Engineer: The target is a cupin type-1 domain-containing protein from Aurantimonadaceae, possibly just one domain of it. The site is a patch of strands and loops with a helix at its edge, and the binder is a 115-residue nanobody.

The target sequence is: MTVETHFFPTAEDIPNSNLPLIVITGEIEADQLTANDVQQRFRRHGWQGTWVYTVFDYWHFHLDGHEVLTCVSGEAVVGFGGEEANGGITLPMLPGDTVIVPAGVGHKRLSGSSEFKVVGGYPPGQSGTITRAGTVDVEASKREIAKLALPERDPISGAAPGALNAWH

The starting nanobody is: EVQLVESGGGLVQAGESLRLSCAASGSTFTLSFVGWYRQPPGKQREGVAAILGEIGKDYAESVKGRFAISKANAKNTVYLQMNSLRPEDTAVYYCKVGDEFPDYWGQGTQVTVSS

Modelled complex:
């Protein structure tokens, strides 16, 4: 099991966050990776509003919630934090890979198979309303993000805080 | 196999409304992603509106405030309410649904808005 963090500065059209992207690999056993298994895992750990689909292929972020995404099938290269020229990164996402995406952090599927699917979820009382890069005032967005409560439990391990220790 | 059938298209005058429906039949699945797309004459297909999960809505800027997407999970049906229609909204409208399986597309329904 590996936990990594990545910080992203505010980009031109993407607020990003003072909280890091958390990347978790090797934690979920292969026989526990159905979409249903992962949705139930998130819910057991207090995350909610779960869904299964792909990551959209345009820069977007969420102002109303922090987000967990776990790859359950296929593979993709996903950009985080904006274009690399603006401080973003790209990461491969393979089955079992998890990211915990702070509210405001931009993400976009850059490439991937049609079989690439993730399970998504949100902390209690939070949501994943789609905000496209370039459609909102970035400084106002940062103020909205600052109002969000931090989740208490790691969506993967269930520990309080587990990997979320990176957000304290 | 899932089949999607769009209905509710037609010819209308600018300023009028239409409601599109997309009924899913066949294999059991969830409506984890639902979306409406359109292909204007001579242009590439473009996204119009989508719902991810139960509340994650997204709209193209050109339709915000005029169009509303909704779904009825118990009926396996997706809707697009189109108000204040403009000639620029003329297109073939397609629904798409997705979950952990490959996406399914409808055959399309024509919407024509005359000035």
């Amino acid at each position: 099991m590996t936990v990594e963090t990545h910080f992203f500065p505010t980009a031109e059209d993407i607020p990003n966050s003072n909280l890091p992207l958390i990347v978790i690999t090797g934690e979920i056993e292969a026989d526990q990776l159905t979409a249903n298994d992962v949705q139930q895992r998130f819910r057991r750990h207090g995350w909610q509003g779960t869904w299964v689909y792909t990551v959209f292929d345009y820069w977007h972020f969420h102002l109303d919630g922090h987000e967990v995404l776990t790859c359950v099938s296929g593979e993709a290269v996903v950009g985080f934090g904006g274009e690399e020229a603006n401080g973003g990164i790209t990461l491969p996402m393979l089955p079992g890979d998890t990211v915990i995406v702070p509210a405001g952090v931009g993400h976009k599927r850059l490439s991937g198979s049609s079989e690439f699917k993730v399970v998504g979820g949100y902390p209690p009382g939070q949501s994943g309303t789609i905000t496209r890069a370039g459609t909102v005032d970035v400084e106002a967005s940062k103020r909205e993000i600052a109002k969000l409560a931090l989740p208490e439990r790691d969506p993967i391990s269930g520990a309080a805080p587990g990997a979320l220790n990176a957000w304290h | 196999e899932v089949q999607l059938v769009e209905s509710g298209g037609g010819l209308v005058q600018a300023g009028e409304s239409l409601r599109l429906s997309c009924a899913a039949s066949g294999s059991t699945f969830t409506l984890s992603f639902v979306g409406w797309y359109r292909q204007p004459p001579g242009k590439q297909r473009e996204g119009v509106a989508a719902i991810l999960g139960e509340i994650g809505k997204d709209y193209a800027e050109s339709v915000k405030g005029r169009f509303a997407i909704s779904k009825a999970n118990a009926k396996n049906t997706v809707y697009l309410q189109m108000n204040s229609l403009r000639p620029e909204d003329t297109a073939v409208y397609y629904c798409k649904v997705g979950d952990e399986f490959p996406d399914y597309w409808g055959q399309g329904t024509q919407v024509t808005v005359s000035s």

How do they meet?

Analyst: Every structure and outcome here is a computed prediction, with no experiment behind it. Numbering runs sequentially along each chain and follows no antibody scheme.

In CDR1, binder Ser32 hydrogen-bonds to the backbone of target Val52, and binder Phe33 rests against target Tyr53 and Phe56. In CDR2, Leu52 meets those same rings plus target Trp51, Ile55 touches target Ser127, and Asp58 reaches target Tyr58, Ile130 and Arg132. CDR3 engages target Ala35, Tyr53 and Lys117. This design is the current lead until a variant beats it.

Engineer: Rate Phe33Leu with Asp58Phe: helps, hurts, or neutral?

Analyst: It hurts predicted binding badly. Binder Phe33 lies against target Tyr53 and Phe56, while binder Asp58 hydrogen-bonds to target Tyr58, touches Ile130 and forms a salt bridge with Arg132. The variant has no reliable placement on the target, so its contacts are unknown. Losing one ring or making room for another could be responsible.

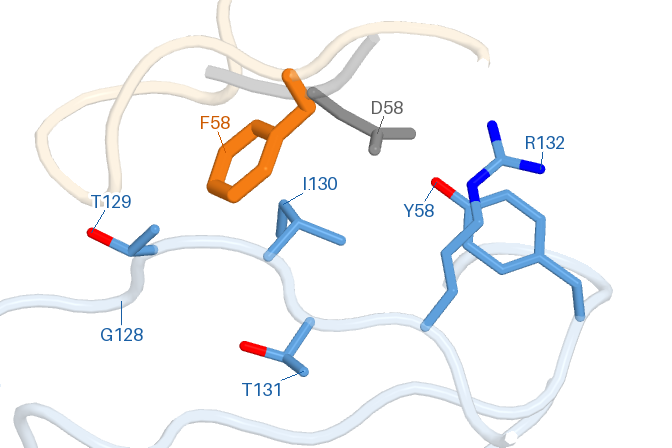
Asp58Phe is overlaid on the earlier pose near target Tyr58, Ile130 and Arg132, with the old side chain gray, the new one orange and target residues blue. Dashes in these pictures mark polar contacts in a single prediction; only those that persist from model to model count as bonds in the text.

Engineer: Explain briefly how Leu52Gly with Asp99Leu changes binding.

Analyst: It sharply erodes modelled binding, and no convincing complex emerges. Binder Leu52 nestles among target Trp51, Tyr53 and Phe56, where glycine would probably leave a hydrophobic hollow. Binder Asp99 bonds to target Lys117 through its backbone, which leucine could do in principle, though the loop might shift. Neither mutation is isolated.

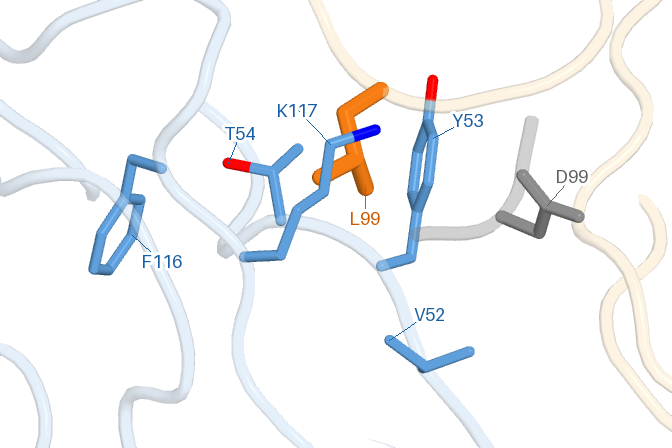
Asp99Leu is superimposed on the earlier pose beside target Val52, Tyr53 and Lys117.

Engineer: Tell me what Ser32Trp with Asp103Leu does to affinity.

Analyst: It lowers predicted affinity steeply, leaving the binding position uncertain. Binder Ser32 sits against the backbone of target Val52, where tryptophan may be too large. Binder Asp103 hydrogen-bonds to and leans on target Tyr53, and pairs with the charge of Lys117. A leucine side chain can supply neither polar interaction.

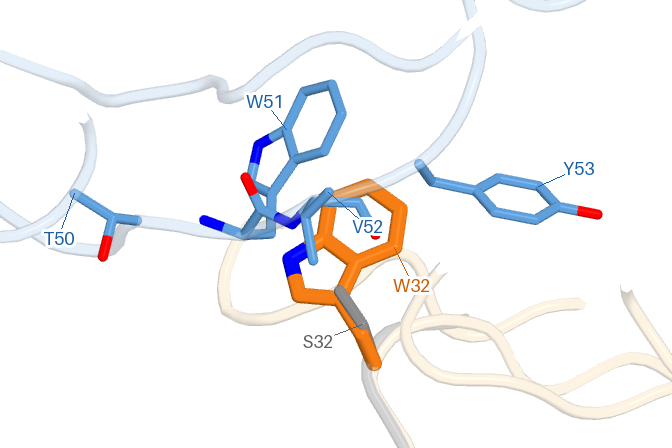
Ser32Trp is placed on the earlier pose next to target Trp51, Val52 and Tyr53.

Engineer: What does Ser32Tyr with Lys96Leu do to the binder's affinity?

Analyst: It lowers it greatly in the prediction, with no dependable arrangement of the two chains. Again a large ring replaces the small serine beside target Val52, so crowding is plausible. Binder Lys96 also gives up the amine that can hydrogen-bond to target Tyr53, and the two effects cannot be separated.

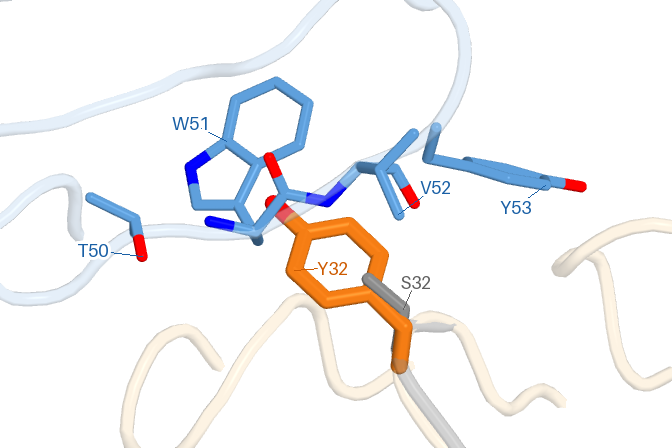
Ser32Tyr is laid over the earlier pose alongside target Thr50 through Tyr53.

Engineer: Does Gly53Ala with Glu100Lys help or hurt?

Analyst: It hurts computed binding severely. Binder Gly53 only grazes target Trp51, and binder Glu100 rests on target Ala35. The variant cannot be placed with confidence, and those modest contacts do not explain why. Glycine may permit a backbone shape that CDR2 needs, or the new positive charge may sit poorly near target Lys117.

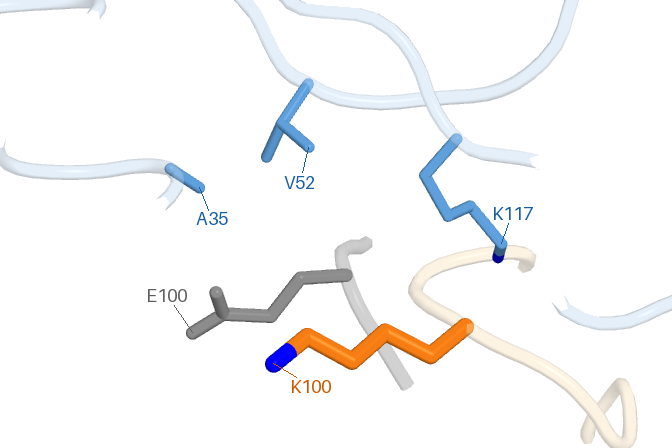
Glu100Lys is overlaid on the earlier pose with target Ala35, Val52 and Lys117.

Engineer: How would you rate Phe29Ser with Gly56Asn?

Analyst: It helps predicted binding, and this variant becomes the current lead, with both mutations carried forward. Binder position 29 makes no lasting target contact before or after. Binder Gly56 merely brushes target Gly128 and Ile130, whereas Asn56 hydrogen-bonds to target Tyr122 and the backbone of Gly128, and fits against both. In the binder's framework, Glu61 also gains contact with target Thr135.

A short amide can both donate and accept hydrogen bonds, which suits a tyrosine and an exposed loop backbone. That makes Asn56 the likelier contributor, although Ser29 may play a part.

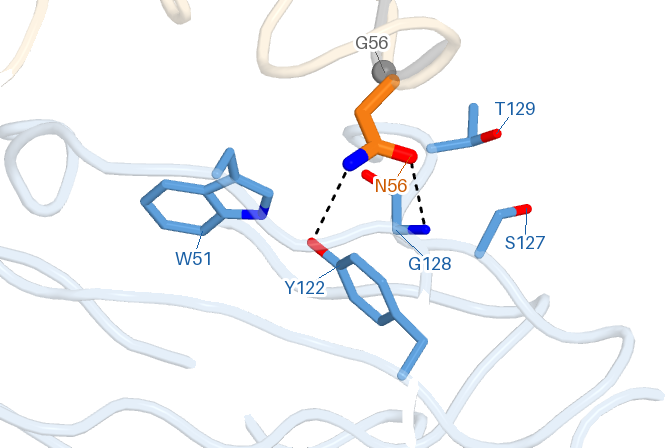
Gly56Asn is shown among target Trp51, Tyr122 and Gly128.

Engineer: How does Ser32Asp with Gly53Ser change binding from there?

Analyst: It erodes expected binding heavily, and no trustworthy pose remains. In the current lead, Ser32 both touches target Val52 and bonds to its backbone, while binder Gly53 skims target Trp51. Aspartate brings a charge and lacks serine's donor hydroxyl, and serine adds bulk where glycine has none. Either might disturb a close fit against this strand.

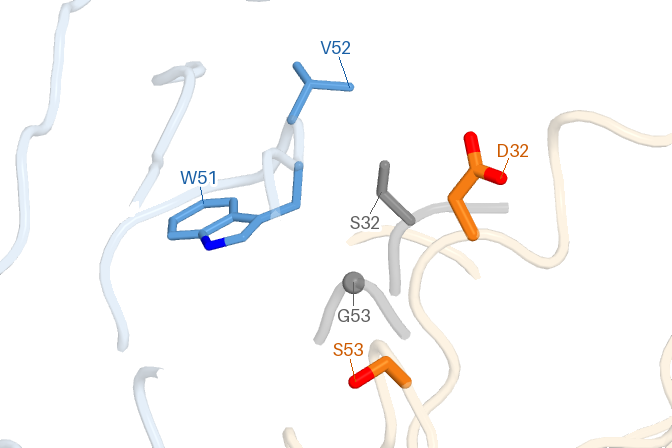
Ser32Asp and Gly53Ser are superimposed on the earlier pose by target Trp51 and Val52.

Engineer: Tell me how Phe33Ile with Tyr59Asp affects affinity.

Analyst: Predicted affinity falls a long way, with no settled binding mode. Branched isoleucine is hydrophobic, but may not replace the flat face that binder Phe33 offers target Tyr53 and Phe56. Binder Tyr59 has only a glancing contact with target Arg132, and putting an acid there does not rescue the pair.

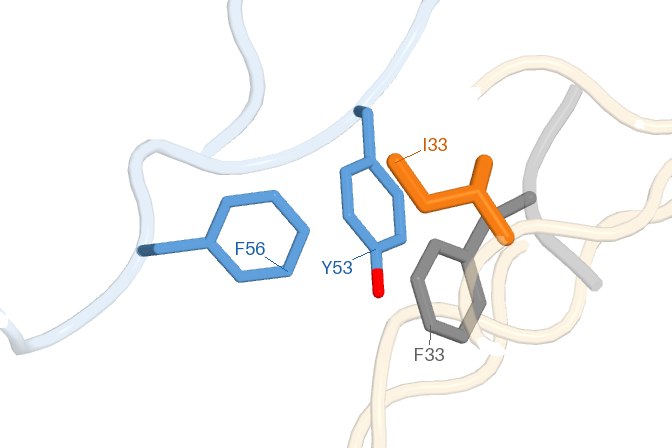
Phe33Ile appears with target Tyr53 and Phe56.

Engineer: What does Tyr59Lys with Asp103Leu do to affinity?

Analyst: It lowers modelled affinity drastically, and the new contacts cannot be read reliably. Leucine cannot keep the side-chain hydrogen bond between binder Asp103 and target Tyr53, while lysine at binder position 59 puts a positive charge near target Arg132. Both variants containing Asp103Leu fare poorly, which is suggestive, but each has another mutation.

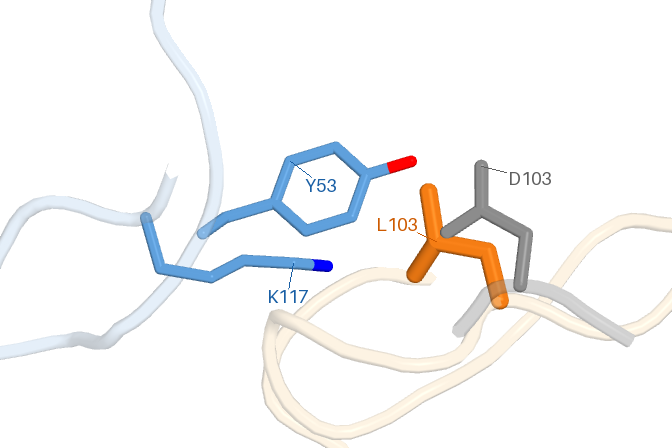
Asp103Leu is set on the earlier pose beside target Tyr53 and Lys117.

Engineer: Does Leu52Asp with Glu100Asn help or hurt?

Analyst: It hurts a great deal in the prediction, which finds no credible complex. Aspartate replaces the leucine lying among target Trp51, Tyr53 and Phe56, and burying a charge among those rings is probably costly. Binder Glu100 touches target Ala35 and Val52 in the current lead, and the shorter asparagine might not reach them.

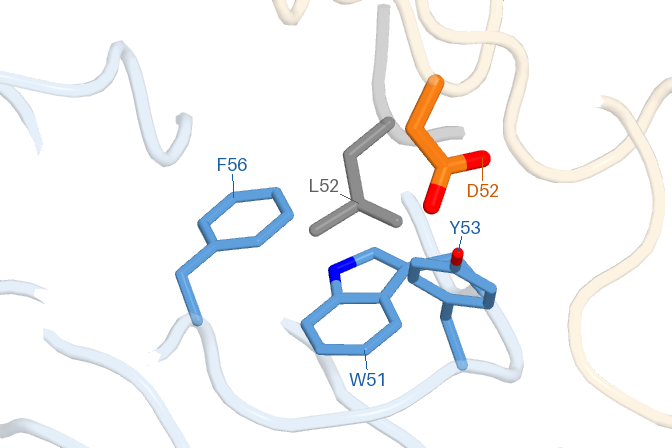
Leu52Asp is overlaid on the earlier pose among target Trp51, Tyr53 and Phe56.

Engineer: Rate Ser32Pro with Lys57Arg: helpful, harmful, or neutral?

Analyst: Very harmful to predicted binding, and here the new contacts are readable. Binder Pro32 loses the hydrogen bond to target Val52 and hardly meets that residue. Binder Arg57 keeps the backbone-to-backbone bond that lysine makes with target Ile130. Farther away, binder Phe101 loses its backbone bond to target Lys117. Proline, with neither a hydroxyl nor a backbone NH, is the more plausible cause.

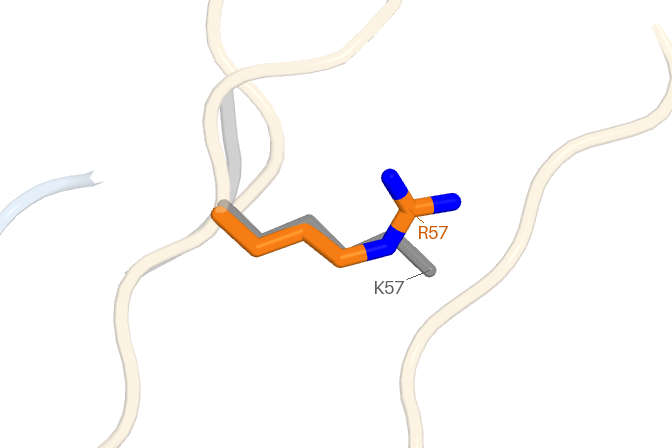
Lys57Arg is shown with no target residue close enough to draw.

Engineer: Explain how Phe33Leu with Asn56Ala changes binding.

Analyst: It erodes computed binding severely, leaving the pose unresolved. Alanine cannot make the side-chain bonds of binder Asn56 to target Tyr122 and Gly128, and leucine removes the ring facing target Tyr53 and Phe56. The starting design has a modelled interface without Asn56, so suspicion also falls on Phe33Leu, now present in two poor variants.

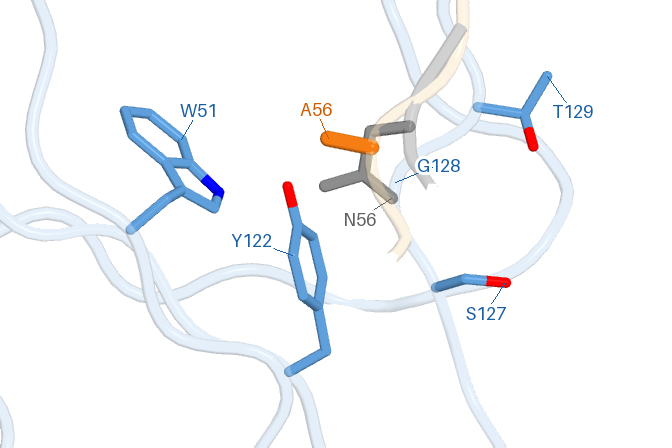
Asn56Ala appears near target Tyr122, Ser127 and Gly128.

Engineer: Tell me what Asn56Tyr with Gly98Glu does to affinity.

Analyst: It lowers expected affinity sharply, with no clear docking position. Tyrosine may be too long for the spot where binder Asn56 links target Tyr122 and Gly128. Binder Gly98 lies just within reach of target Tyr53, so glutamate adds bulk and charge near the aromatic patch. Either could be disruptive.

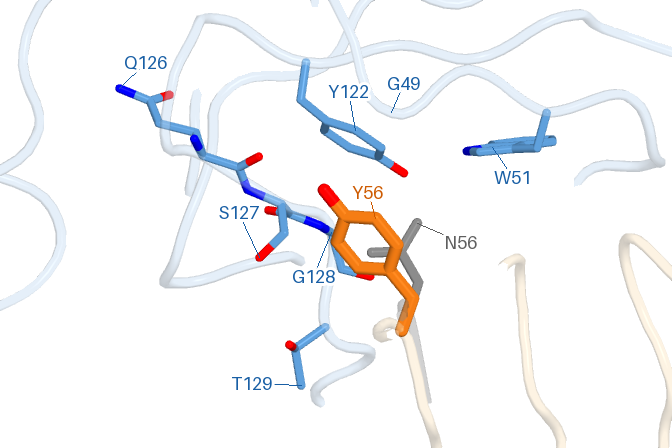
Asn56Tyr is laid onto the earlier pose near target Trp51, Tyr122 and Gly128.

Engineer: What does Asn56Trp with Asp58Ile do to the binder's affinity?

Analyst: Predicted affinity drops far below that of the current lead, and the placement is unreliable. Tryptophan replaces the compact amide at target Tyr122 and Gly128 with a large double ring, which may not fit. Isoleucine removes the acid that engages target Tyr58 and Arg132. This pair alone cannot show which matters.

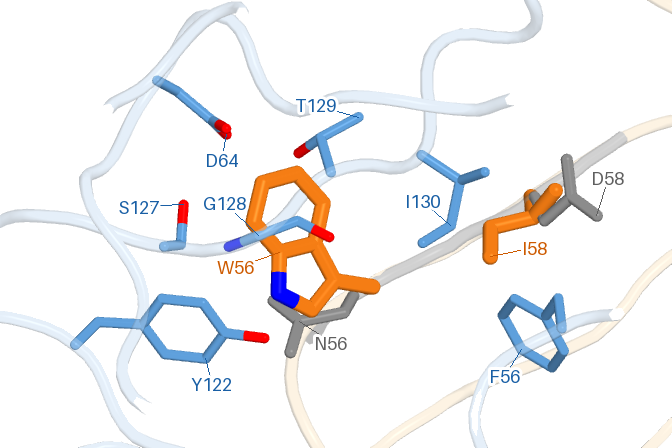
Asn56Trp and Asp58Ile are superimposed on the earlier pose by target Tyr122, Gly128 and Ile130.

Engineer: Does Leu52Phe with Ile55Met help or hurt?

Analyst: It hurts modelled binding, though the complex is still defined. Binder Phe52 keeps leucine's contacts with target Trp51 and Phe56, but trades target Tyr53 for Ile130. Binder Met55 loses isoleucine's hold on target Ser127. Leucine's shape may suit the three rings better than a fourth ring does, although the methionine could contribute too.

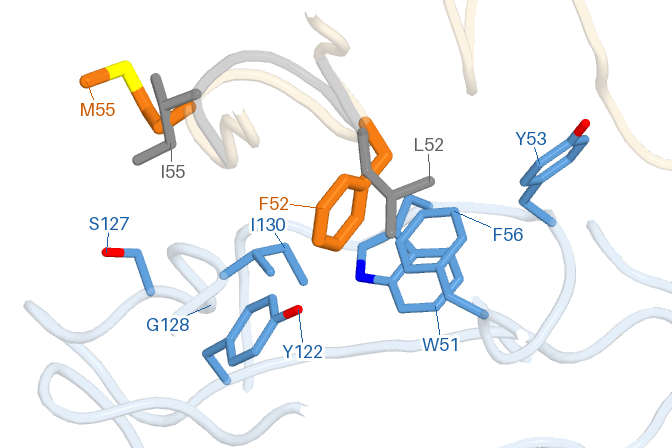
Leu52Phe and Ile55Met are shown with target Trp51, Tyr53, Phe56, Ser127 and Ile130.

Engineer: How do you rate Phe33Gly with Leu52Tyr?

Analyst: It hurts predicted binding badly, yielding no persuasive pose. Binder Phe33 and Leu52 jointly cover target Tyr53 and Phe56, with the leucine also meeting Trp51. Removing one side chain while making the other larger and more polar probably spoils that shared surface.

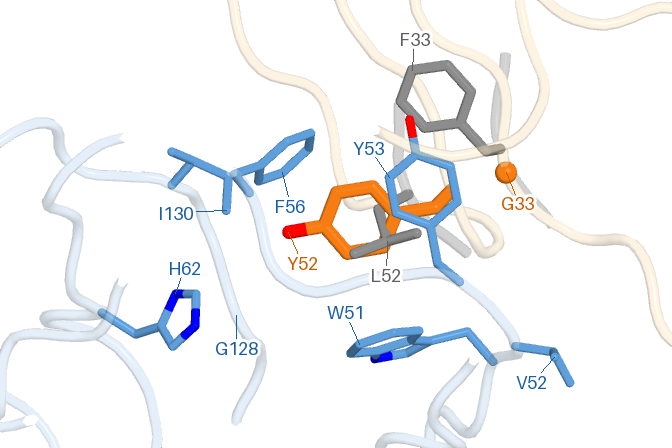
Leu52Tyr and Phe33Gly appear around target Trp51, Tyr53 and Phe56.

Engineer: How does Thr30Val with Ile55Ser change binding?

Analyst: It boosts predicted binding, so both mutations join Ser29 and Asn56 in the current lead. Binder position 30 has no persistent target contact as either threonine or valine. Binder Ser55 only brushes target Ser127, where isoleucine sits firmly against it. Elsewhere, binder Ser32 gains contact with target Trp51.

The contacts at the mutated positions do not explain the gain. CDR1 may settle a little differently, or a small polar residue may suit position 55, but neither mutation can take the credit alone.

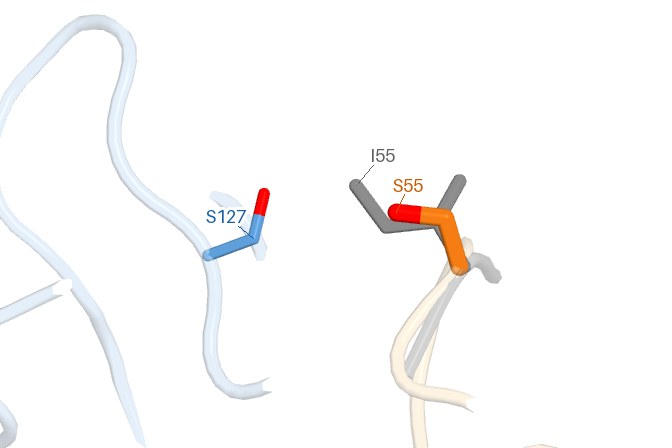
Ile55Ser is shown beside target Ser127.

Engineer: Tell me what Ser55Asn with Asp58Ile does to affinity.

Analyst: It leaves predicted affinity about unchanged, so the current lead stays. Binder Asn55 loses even the faint contact with target Ser127. Binder Ile58 gives up the hydrogen bond to target Tyr58 and the salt bridge to Arg132, yet rests against target Tyr58 and Ile130. Hydrophobic contact may compensate for the polar losses. This also suggests that tryptophan is the larger problem in the earlier pairing of Asn56Trp with Asp58Ile, though the backgrounds differ.

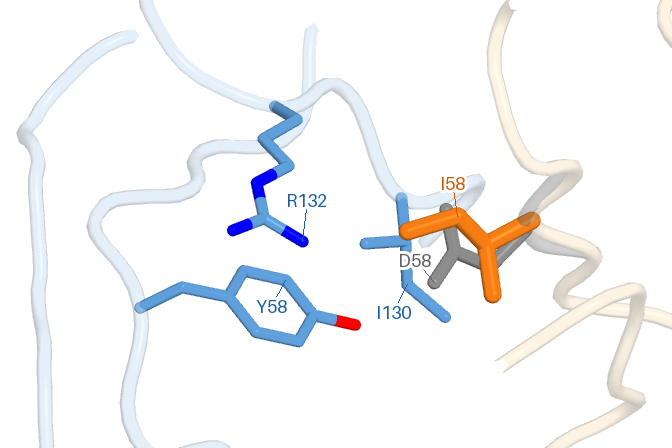
Asp58Ile appears with target Tyr58, Ile130 and Arg132.

Engineer: Which design comes out best overall?

Analyst: The one carrying Phe29Ser, Thr30Val, Ile55Ser and Gly56Asn. Its predicted binding is far better than that of the start, and its interface is modelled with confidence.

Its sequence is: EVQLVESGGGLVQAGESLRLSCAASGSTSVLSFVGWYRQPPGKQREGVAAILGESNKDYAESVKGRFAISKANAKNTVYLQMNSLRPEDTAVYYCKVGDEFPDYWGQGTQVTVSS

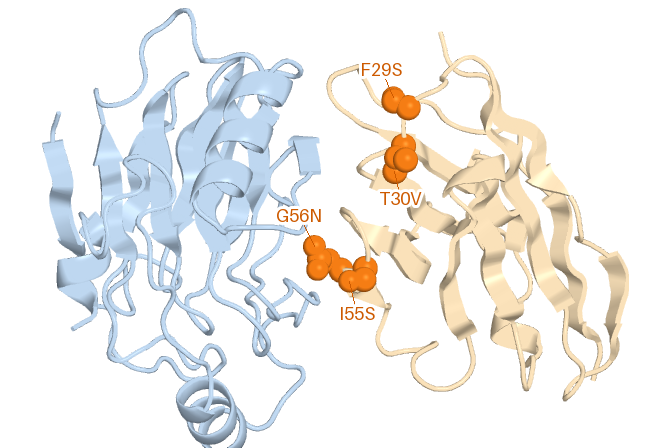
The whole final complex has the target in pale blue and the binder in pale orange, with side chains that differ from the start as orange spheres.

Engineer: What does this target want from a binder?

Analyst: Since the mutations come in pairs, each positional preference is an inference. The predictions favor a closely fitted hydrophobic center, with aromatic Phe33 and aliphatic Leu52 on the binder covering target Trp51, Tyr53 and Phe56. Beside it they favor compact, neutral hydrogen bonders: binder Ser32 for the backbone of target Val52, and binder Asn56 for target Tyr122 and Gly128.

In CDR3, they favor keeping Asp103 against target Tyr53 and Glu100 against target Ala35 and Val52. Backbone bonds run from binder Lys57 to target Ile130, and from binder Asp99 and Phe101 to target Lys117, so loop shape probably matters too. There is more freedom at binder position 58, where aspartate or isoleucine can serve, and at 55, which seems to need no hydrophobic side chain.

The predictions disfavor variants with bulk, charge or proline at binder position 32, loss of the ring at 33, glycine, an acid or a ring at 52, large aromatics at 56, or side chains added to the binder's glycines at 53 and 98.